# Designing a minibinder for a Butyrivibrio ABC transporter ATP-binding protein

The target is an ABC transporter ATP-binding protein from Butyrivibrio, possibly one domain of it.

Target sequence: MIKLNNLTVAYNDNTVISDLTYEFAKGSTAITGSSGIGKTSLINAILSLVPYKGTIESDEKYSVVFQEDRLCPYLTAFKNVRLVCNDKDKITDGFAAMGLSDCMNEKVISLSGGMKRRVAILRAVLADYTTIIMDEPFKGLDADTRLSVMNYVKKMTSGKSVLLVTHDLSEAGFFNCNILNL

Starting binder sequence: MSIFEDFKEFLKGYLGLDDDDAVKNLKSIMKDDKDGFDREDLKKILESLKKAFKKNFDDDDTDELFKFLLQ

Modelled complex:
């Protein structure tokens, strides 16, 4: 459970979230709306990465897929995932599910953008968490890849809470999300 | 800030990991002789940190962090 009480986030007197009161129940919630900075600022406030006014009450352990991939480019894709998961068979199965078996031992810096995105998603879903936060995780993936990745993510996040930032309501439907429109 | 504080902030703030879990995982992996992280892998992580935070680290910083992770 994550409870926001009069949450306000501002940068240099530019307020991007004002007096937001909301409770994220267990399960999945899609965070929608036109303001990209507002959605990302909400995520960063929940993760305690930016200052805010008001309170955030949380007993959750987070994993996150940021808008950027946020990988270690000089490590292999496999070793990036090893940072959160000690089960090498589970990691190998995850790379296969992502269509990345042939590149898992390549350095991340040599991967395409779509491959890096899938590695970032894989690392996040294989961590230990109670809630996963994903900021437009499937943006830029081709249709067949996107569906495959979404199916894997739904399987791996079963029994966990999901906060999904998306502009695509079909993704919100796929994860059976409640809607928070900012 | 010490190298340990910078490292934990990189794990949490930049990579988005649970920093305590990531440190525990690294300690476990670095003791695994077959497929573990070695000092070169740690250097590669620190190179990513150096670029992300625009900070320089020397071999003494690397050795200090490596020794910490081996405990």
């Amino acid at each position: 459970m994550i409870k926001l009480n009069n949450l306000t986030v501002a940068y240099n007197d530019n307020t991007v979230i004002s007096d937001l009161t909301y409770e994220f129940a267990k399960g999945s919630t899609a965070i929608t709306g036109s303001s990209g900075i507002g959605k990302t600022s909400l995520i960063n406030a929940i993760l305690s990465l930016v200052p805010y006014k008001g309170t955030i009450e949380s007993d959750e352990k987070y994993s996150v897929v940021f808008q950027e991939d946020r990988l270690c480019p000089y490590l292999t894709a496999f070793k990036n995932v090893r940072l959160v998961c000690n089960d090498k068979d589970k990691i190998t199965d995850g790379f296969a599910a992502m269509g990345l078996s042939d590149c898992m031992n390549e350095k991340v810096i040599s991967l395409s953008g779509g491959m890096k995105r899938r590695v970032a998603i894989l690392r996040a879903v294989l961590a230990d968490y109670t809630t996963i936060i994903m900021d437009e995780p499937f943006k830029g993936l081709d249709a067949d890849t996107r569906l495959s990745v979404m199916n894997y993510v739904k399987k791996m996040t079963s029994g966990k809470s999901v906060l999904l930032v998306t502009h695509d309501l079909s993704e919100a439907g796929f994860f059976n999300c409640n809607i928070l429109n900012l | 800030m010490s190298i340990f504080e910078d490292f934990k902030e990189f794990l949490k703030g930049y990579l988005g990991l649970d920093d305590d879990d990531a440190v525990k995982n690294l300690k476990s992996i670095m003791k695994d002789d077959k497929d573990g992280f070695d000092r070169e892998d740690l250097k590669k992580i620190l190179e990513s940190l150096k670029k992300a935070f625009k900070k320089n680290f020397d071999d003494d910083d690397t050795d200090e962090l490596f020794k910490f992770l081996l405990q």

However plausible they seem, all structures and binding effects here are computed predictions, not measurements.

## Helices 2 and 3 and the loop before them

Q: True or false: changing the binder with D18→E and A22→G is predicted to loosen binding.

A: True, the model has it binding less tightly. E18, in a loop, rests against target K61 as D18 did, while G22 in helix 2 gives up alanine's faint touch on target L83. Helix 1 also loses contacts with target R70, L71 and C72. Glycine may destabilize helix 2, but neither change is tested alone.

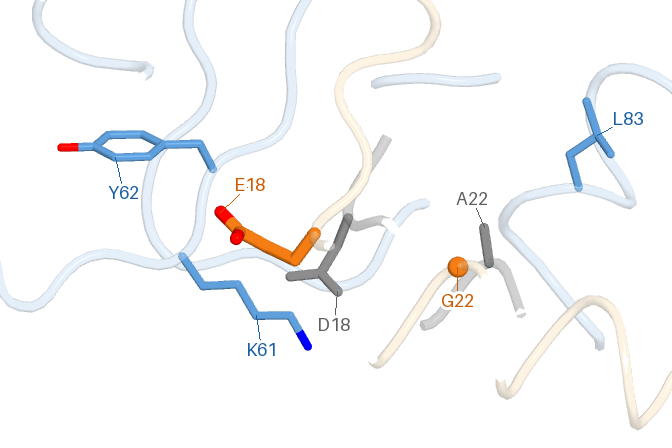
D18→E and A22→G near target K61, Y62 and L83, with old side chains gray, new ones orange and target residues blue. Each close-up shows one of several predicted models, with close polar atoms joined by dashes; the text goes by what most predictions agree on, which may be fewer bonds.

Q: Do D41→S and I45→S, in helix 3, weaken or strengthen the predicted association?

A: They weaken it. D41 forms a salt bridge with target K79, and I45 lies against target L75. The serines only graze target Y74, probably because they offer neither the charge nor the nonpolar bulk. The starting design stays.

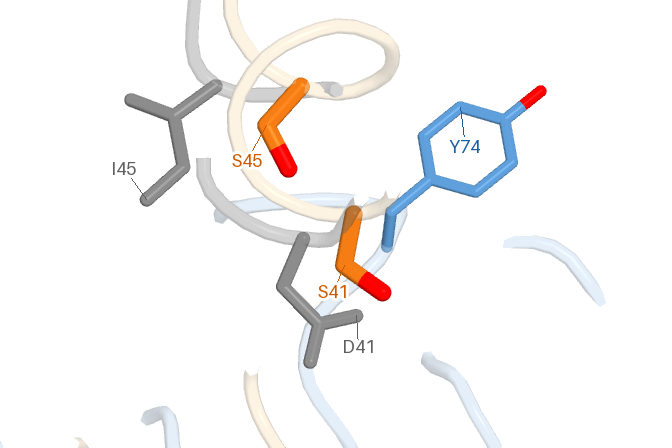
D41→S and I45→S near target Y74, with the old binder laid onto the new pose.

## Helix 1 and its partners

Q: Does G13→R make the binder stickier in the model?

A: Yes, stickier. G13 in helix 1 only skims target L49, F66 and R70. Arginine lies along L49 and hydrogen-bonds to its backbone, while the binder's own backbone bonds to R70. The long side chain seems to reach surface that glycine cannot. G13→R is carried forward in the best design so far.

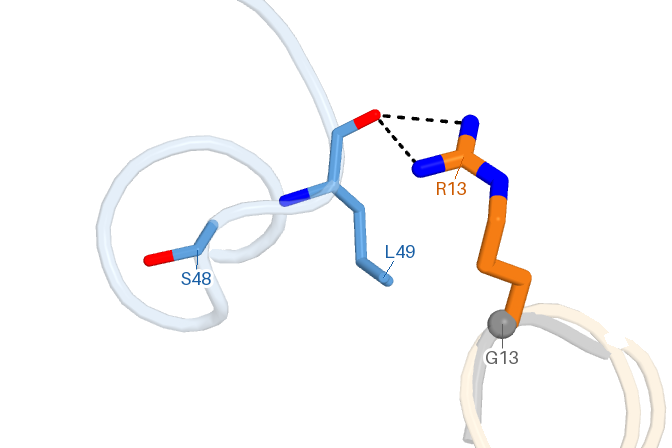
G13→R beside target S48 and L49.

Q: Is Y14→F predicted to be harmful or helpful to the complex?

A: Neither; it is roughly neutral. Y14 in helix 1 leans on target R70 and bonds to it through the backbone. F14 loses that bond but spreads across target R70, L71 and C72, perhaps an even trade. The change is not kept at this step.

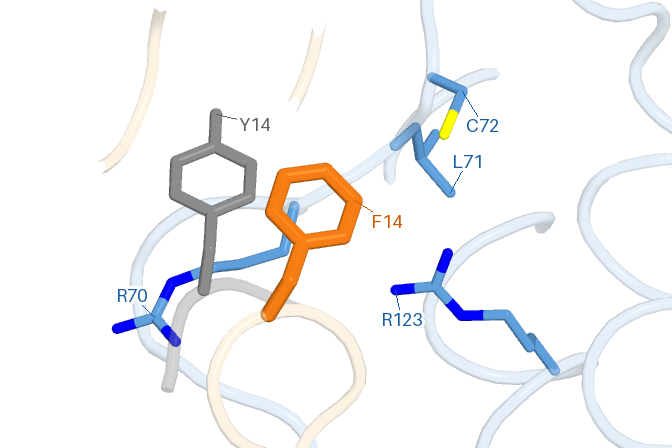
Y14→F among target R70, L71, C72 and R123.

Q: True or false: R13→L, L15→F and A22→V give looser predicted binding than the best design so far.

A: True, and by a large margin. L13 loses arginine's hold on target L49. L15, in helix 1, nestles against target L71 and C72, whereas F15 rests only on target R123, suggesting that the ring fits poorly. V22, like alanine, hardly meets target L83. The blame cannot be divided among the three.

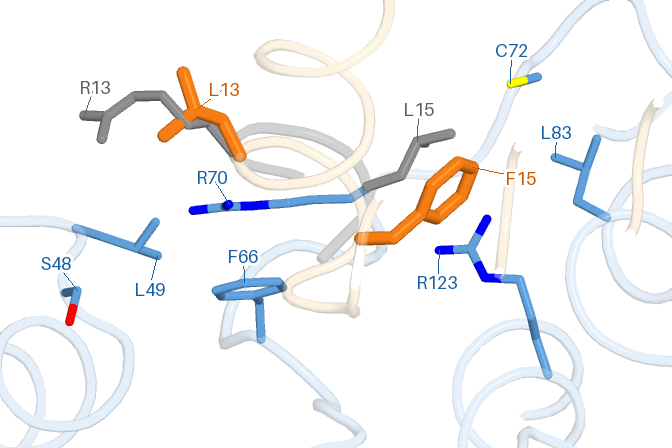
L15→F and R13→L near target L49, R70, C72, L83 and R123.

Q: Do Y14→F and I29→A together weaken or strengthen the modelled association?

A: They strengthen it. F14 again covers target R70, L71 and C72, and A29 in helix 2 keeps isoleucine's contact with target R82. Binder L15 shifts from target C72 toward L83 and R123, G16 pairs its backbone with that of target V64, and R13 loses its bond to target L49.

Since Y14→F alone is neutral, I29→A appears to matter, by itself or with F14. A smaller side chain may let the binder settle differently. Both changes are carried forward.

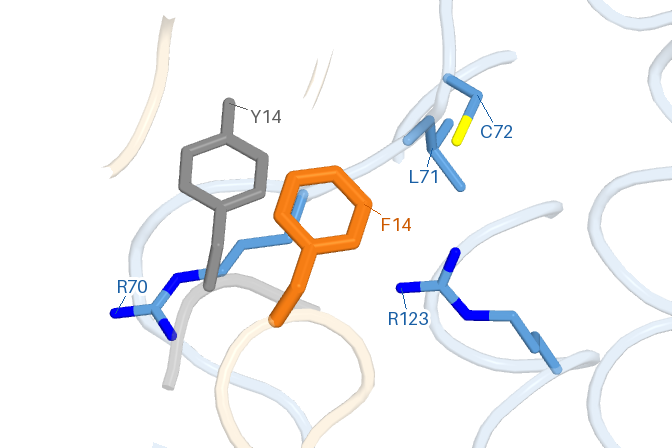
Y14→F with target R70, L71, C72 and R123.

## The loop between helices 2 and 3, with changes elsewhere

Q: Do F14→M and F37→E make the binder stickier, as predicted?

A: No, far less sticky. F37, in the loop before helix 3, covers K79, R82 and L83 on a target helix. E37 makes a salt bridge with K79 but abandons that packing, while M14 loses target L71 and gains a backbone bond to target R123. Lost nonpolar contact plausibly outweighs the new bonds, though either change could be responsible.

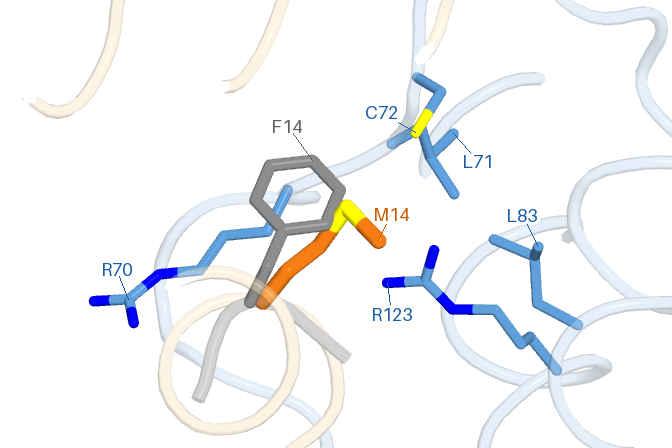
F14→M near target R70, L71, C72, L83 and R123.

Q: In the model, are A22→L, F37→Y and F53→Q harmful or helpful to the complex?

A: Very harmful. Y37 keeps phenylalanine's contacts and adds hydrogen bonds to the backbone of target K79 and L83. L22 still only brushes L83, and Q53 in helix 3 loses a faint touch on target R70. These local contacts do not explain so large a drop, though binder F14, L15 and G16 also lose contacts.

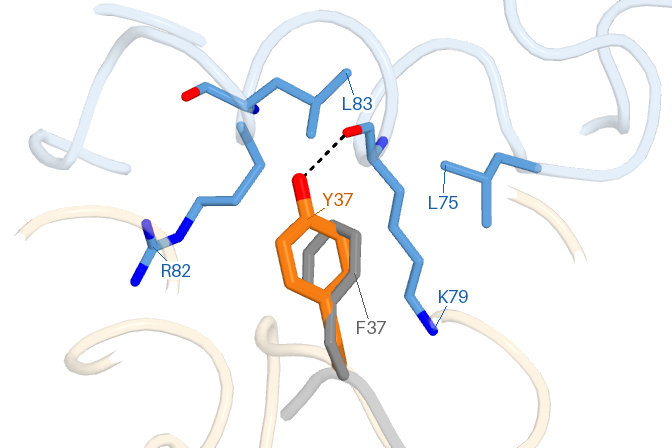
F37→Y against target L75, K79, R82 and L83.

Q: True or false: the G36→Y variant is expected to bind less tightly than the best design so far.

A: False; predicted binding is roughly equal. Loop residue G36 grazes target K79, and Y36 bonds to it through the binder's backbone. The ring itself finds no partner, which may be why it adds nothing. G36 stays.

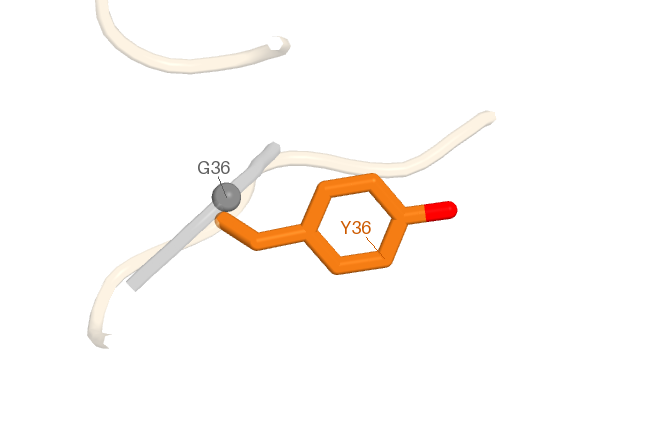
G36→Y, with no target residue close enough to be drawn.

Q: Do L15→D and F37→D weaken or strengthen the computed association?

A: They weaken it greatly, and the binder can no longer be placed reliably, so its new contacts are unknown. Before, L15 sits against target L83 and R123, and F37 against target K79, R82 and L83. Despite the positive charges nearby, short, charged aspartates are probably poor substitutes for nonpolar side chains around L83.

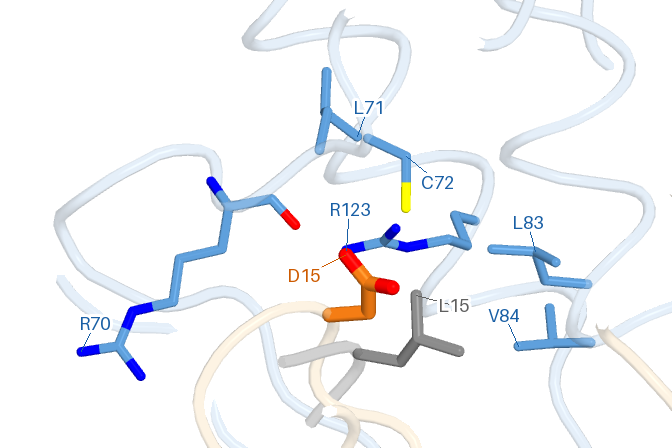
L15→D in an uncertain pose near target R70, L71, C72, L83, V84 and R123.

## Along the target's L75 to N86 stretch

Q: Is D41→L predicted to make the binder stickier?

A: No, less sticky. Leucine touches target L75 and K79 just as aspartate does, but cannot form the salt bridge with K79. Because this change comes alone, it is good evidence that the negative charge matters here. D41 stays.

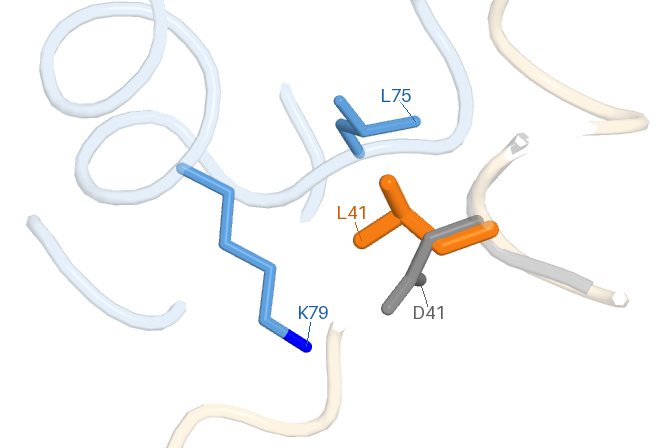
D41→L beside target L75 and K79.

Q: Are L17→T, F37→M and S48→A harmful or helpful to the predicted complex?

A: Helpful. M37 keeps the contacts with target K79, R82 and L83, using a flexible nonpolar chain. A48 in helix 3 stays against target C72, which binder I45 now also reaches. Loop residue T17 touches target S63 and V84 more lightly than leucine does. The contacts single out no cause, and all three changes are carried forward.

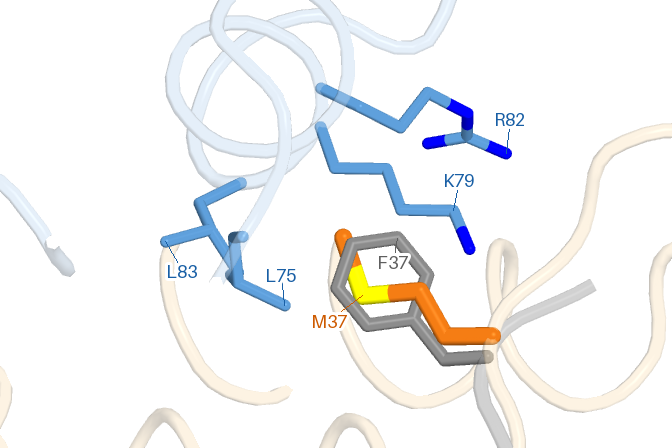
F37→M against target L75, K79, R82 and L83.

Q: True or false: N25→L and I45→L lower predicted binding relative to the best design so far.

A: True. N25 in helix 2 hydrogen-bonds to target N86 and to the backbone of target L83 and V84. Leucine stays near V84 and N86, but its side chain cannot make those bonds. L45 keeps target C72 and L83 but loses L75, and binder M37 slips off target K79 and R82. Either change could account for the drop.

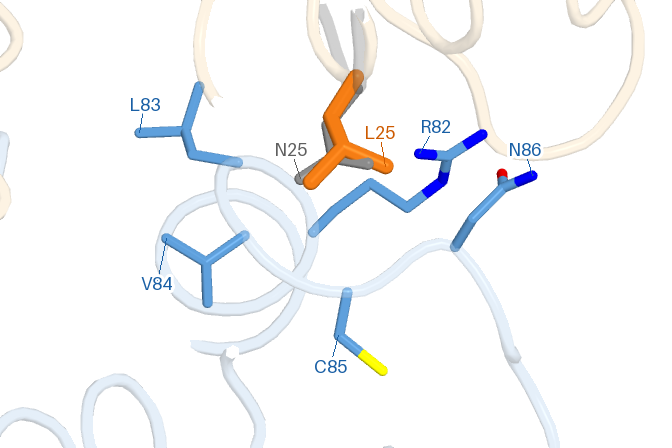
N25→L beside target R82, L83, V84, C85 and N86.

Q: Do A29→K and D41→G weaken or strengthen the association in the model?

A: They weaken it sharply. K29 gains hydrogen bonds to target N86 and the backbone of target R82, but brings a positive charge close to that arginine. G41 forfeits the salt bridge to target K79 and only skims target L75. Repulsion may compound the loss of D41, although the two effects are not separated.

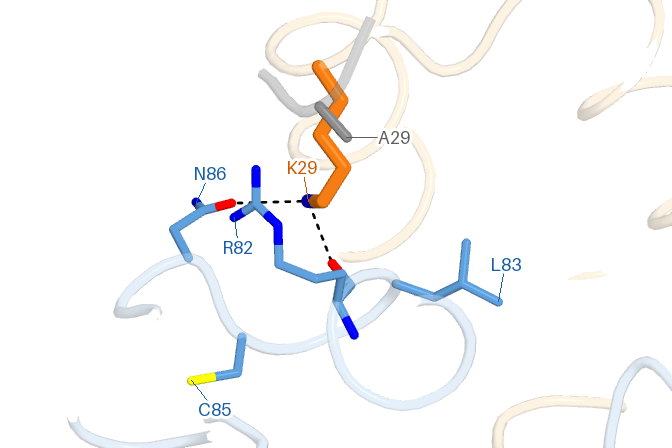
A29→K near target R82, L83, C85 and N86.

## The rim of the interface

Q: Does K12→Y make for a stickier binder in the prediction?

A: No, it is about equally sticky. K12 in helix 1 has no lasting contact with the target. Tyrosine reaches target L49 and hydrogen-bonds to the backbone of target L47, but these peripheral contacts apparently add little. K12 stays.

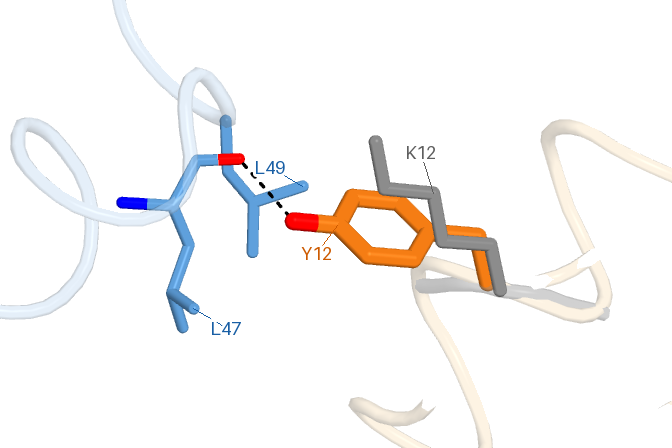
K12→Y beside target L47 and L49.

Q: Is pairing K12→Y with K34→E expected to harm or help the complex?

A: Neither; the pair is roughly neutral. Y12 repeats its contacts with target L47 and L49. In the loop, K34 bonds through its backbone to target K88, whereas E34 hardly touches it. The opposite charges form no salt bridge, and neither change is kept.

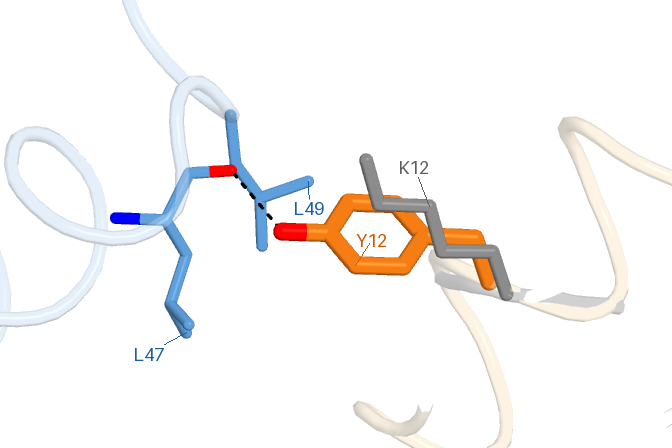
K12→Y, here combined with K34→E, next to target L47 and L49.

Q: True or false: the binder with E47→L is predicted to hold the target less tightly than the best design so far.

A: False; it holds about equally well. E47 in helix 3 makes no persistent contact at this stage, while leucine leans on target Y74. That extra contact brings no clear gain, perhaps because it is exposed, and E47 stays.

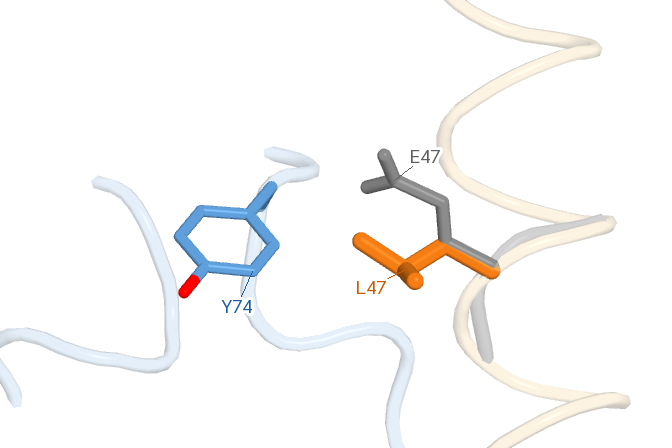
E47→L beside target Y74.

## What this target wants from a binder

The best design overall carries G13→R, Y14→F, L17→T, I29→A, F37→M and S48→A. It is predicted to bind far better than the starting design, with a confidently modelled interface.

Final binder sequence: MSIFEDFKEFLKRFLGTDDDDAVKNLKSAMKDDKDGMDREDLKKILEALKKAFKKNFDDDDTDELFKFLLQ

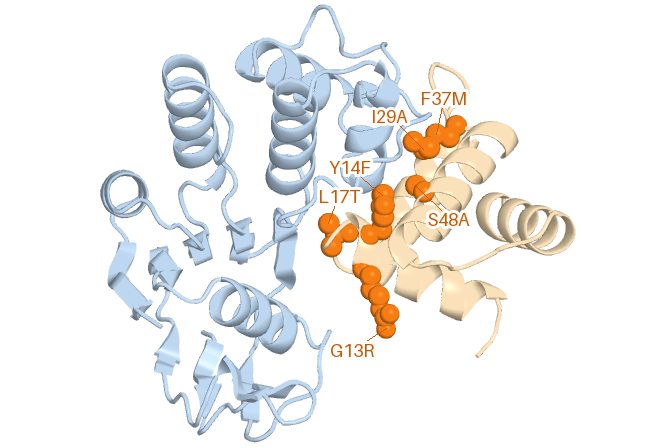
The whole final complex, with the target pale blue, the binder pale orange and side chains that differ from the start shown as orange spheres.

The predictions favor nonpolar binder side chains over target L71, C72, L75 and L83. An aromatic ring at position 14, leucine at 15, methionine or phenylalanine at 37 and isoleucine at 45 supply them. Small alanines fit at 29, beside target R82, and at 48, beside target C72.

They also favor specific polar partners. The clearest cases, each tested alone, are arginine at 13 reaching target L49 and aspartate at 41 pairing with target K79. Asparagine at 25 bonds to target N86 and the nearby backbone, though its value is seen only in a combined change.

The predictions argue against removing the charge at 41 and, less directly, against acidic residues at 15 or 37 and lysine at 29. Every replacement of A22 also comes in a design with weaker predicted binding, always alongside other changes. Larger or more nonpolar side chains at 12, 36 and 47 add contacts without a clear predicted benefit.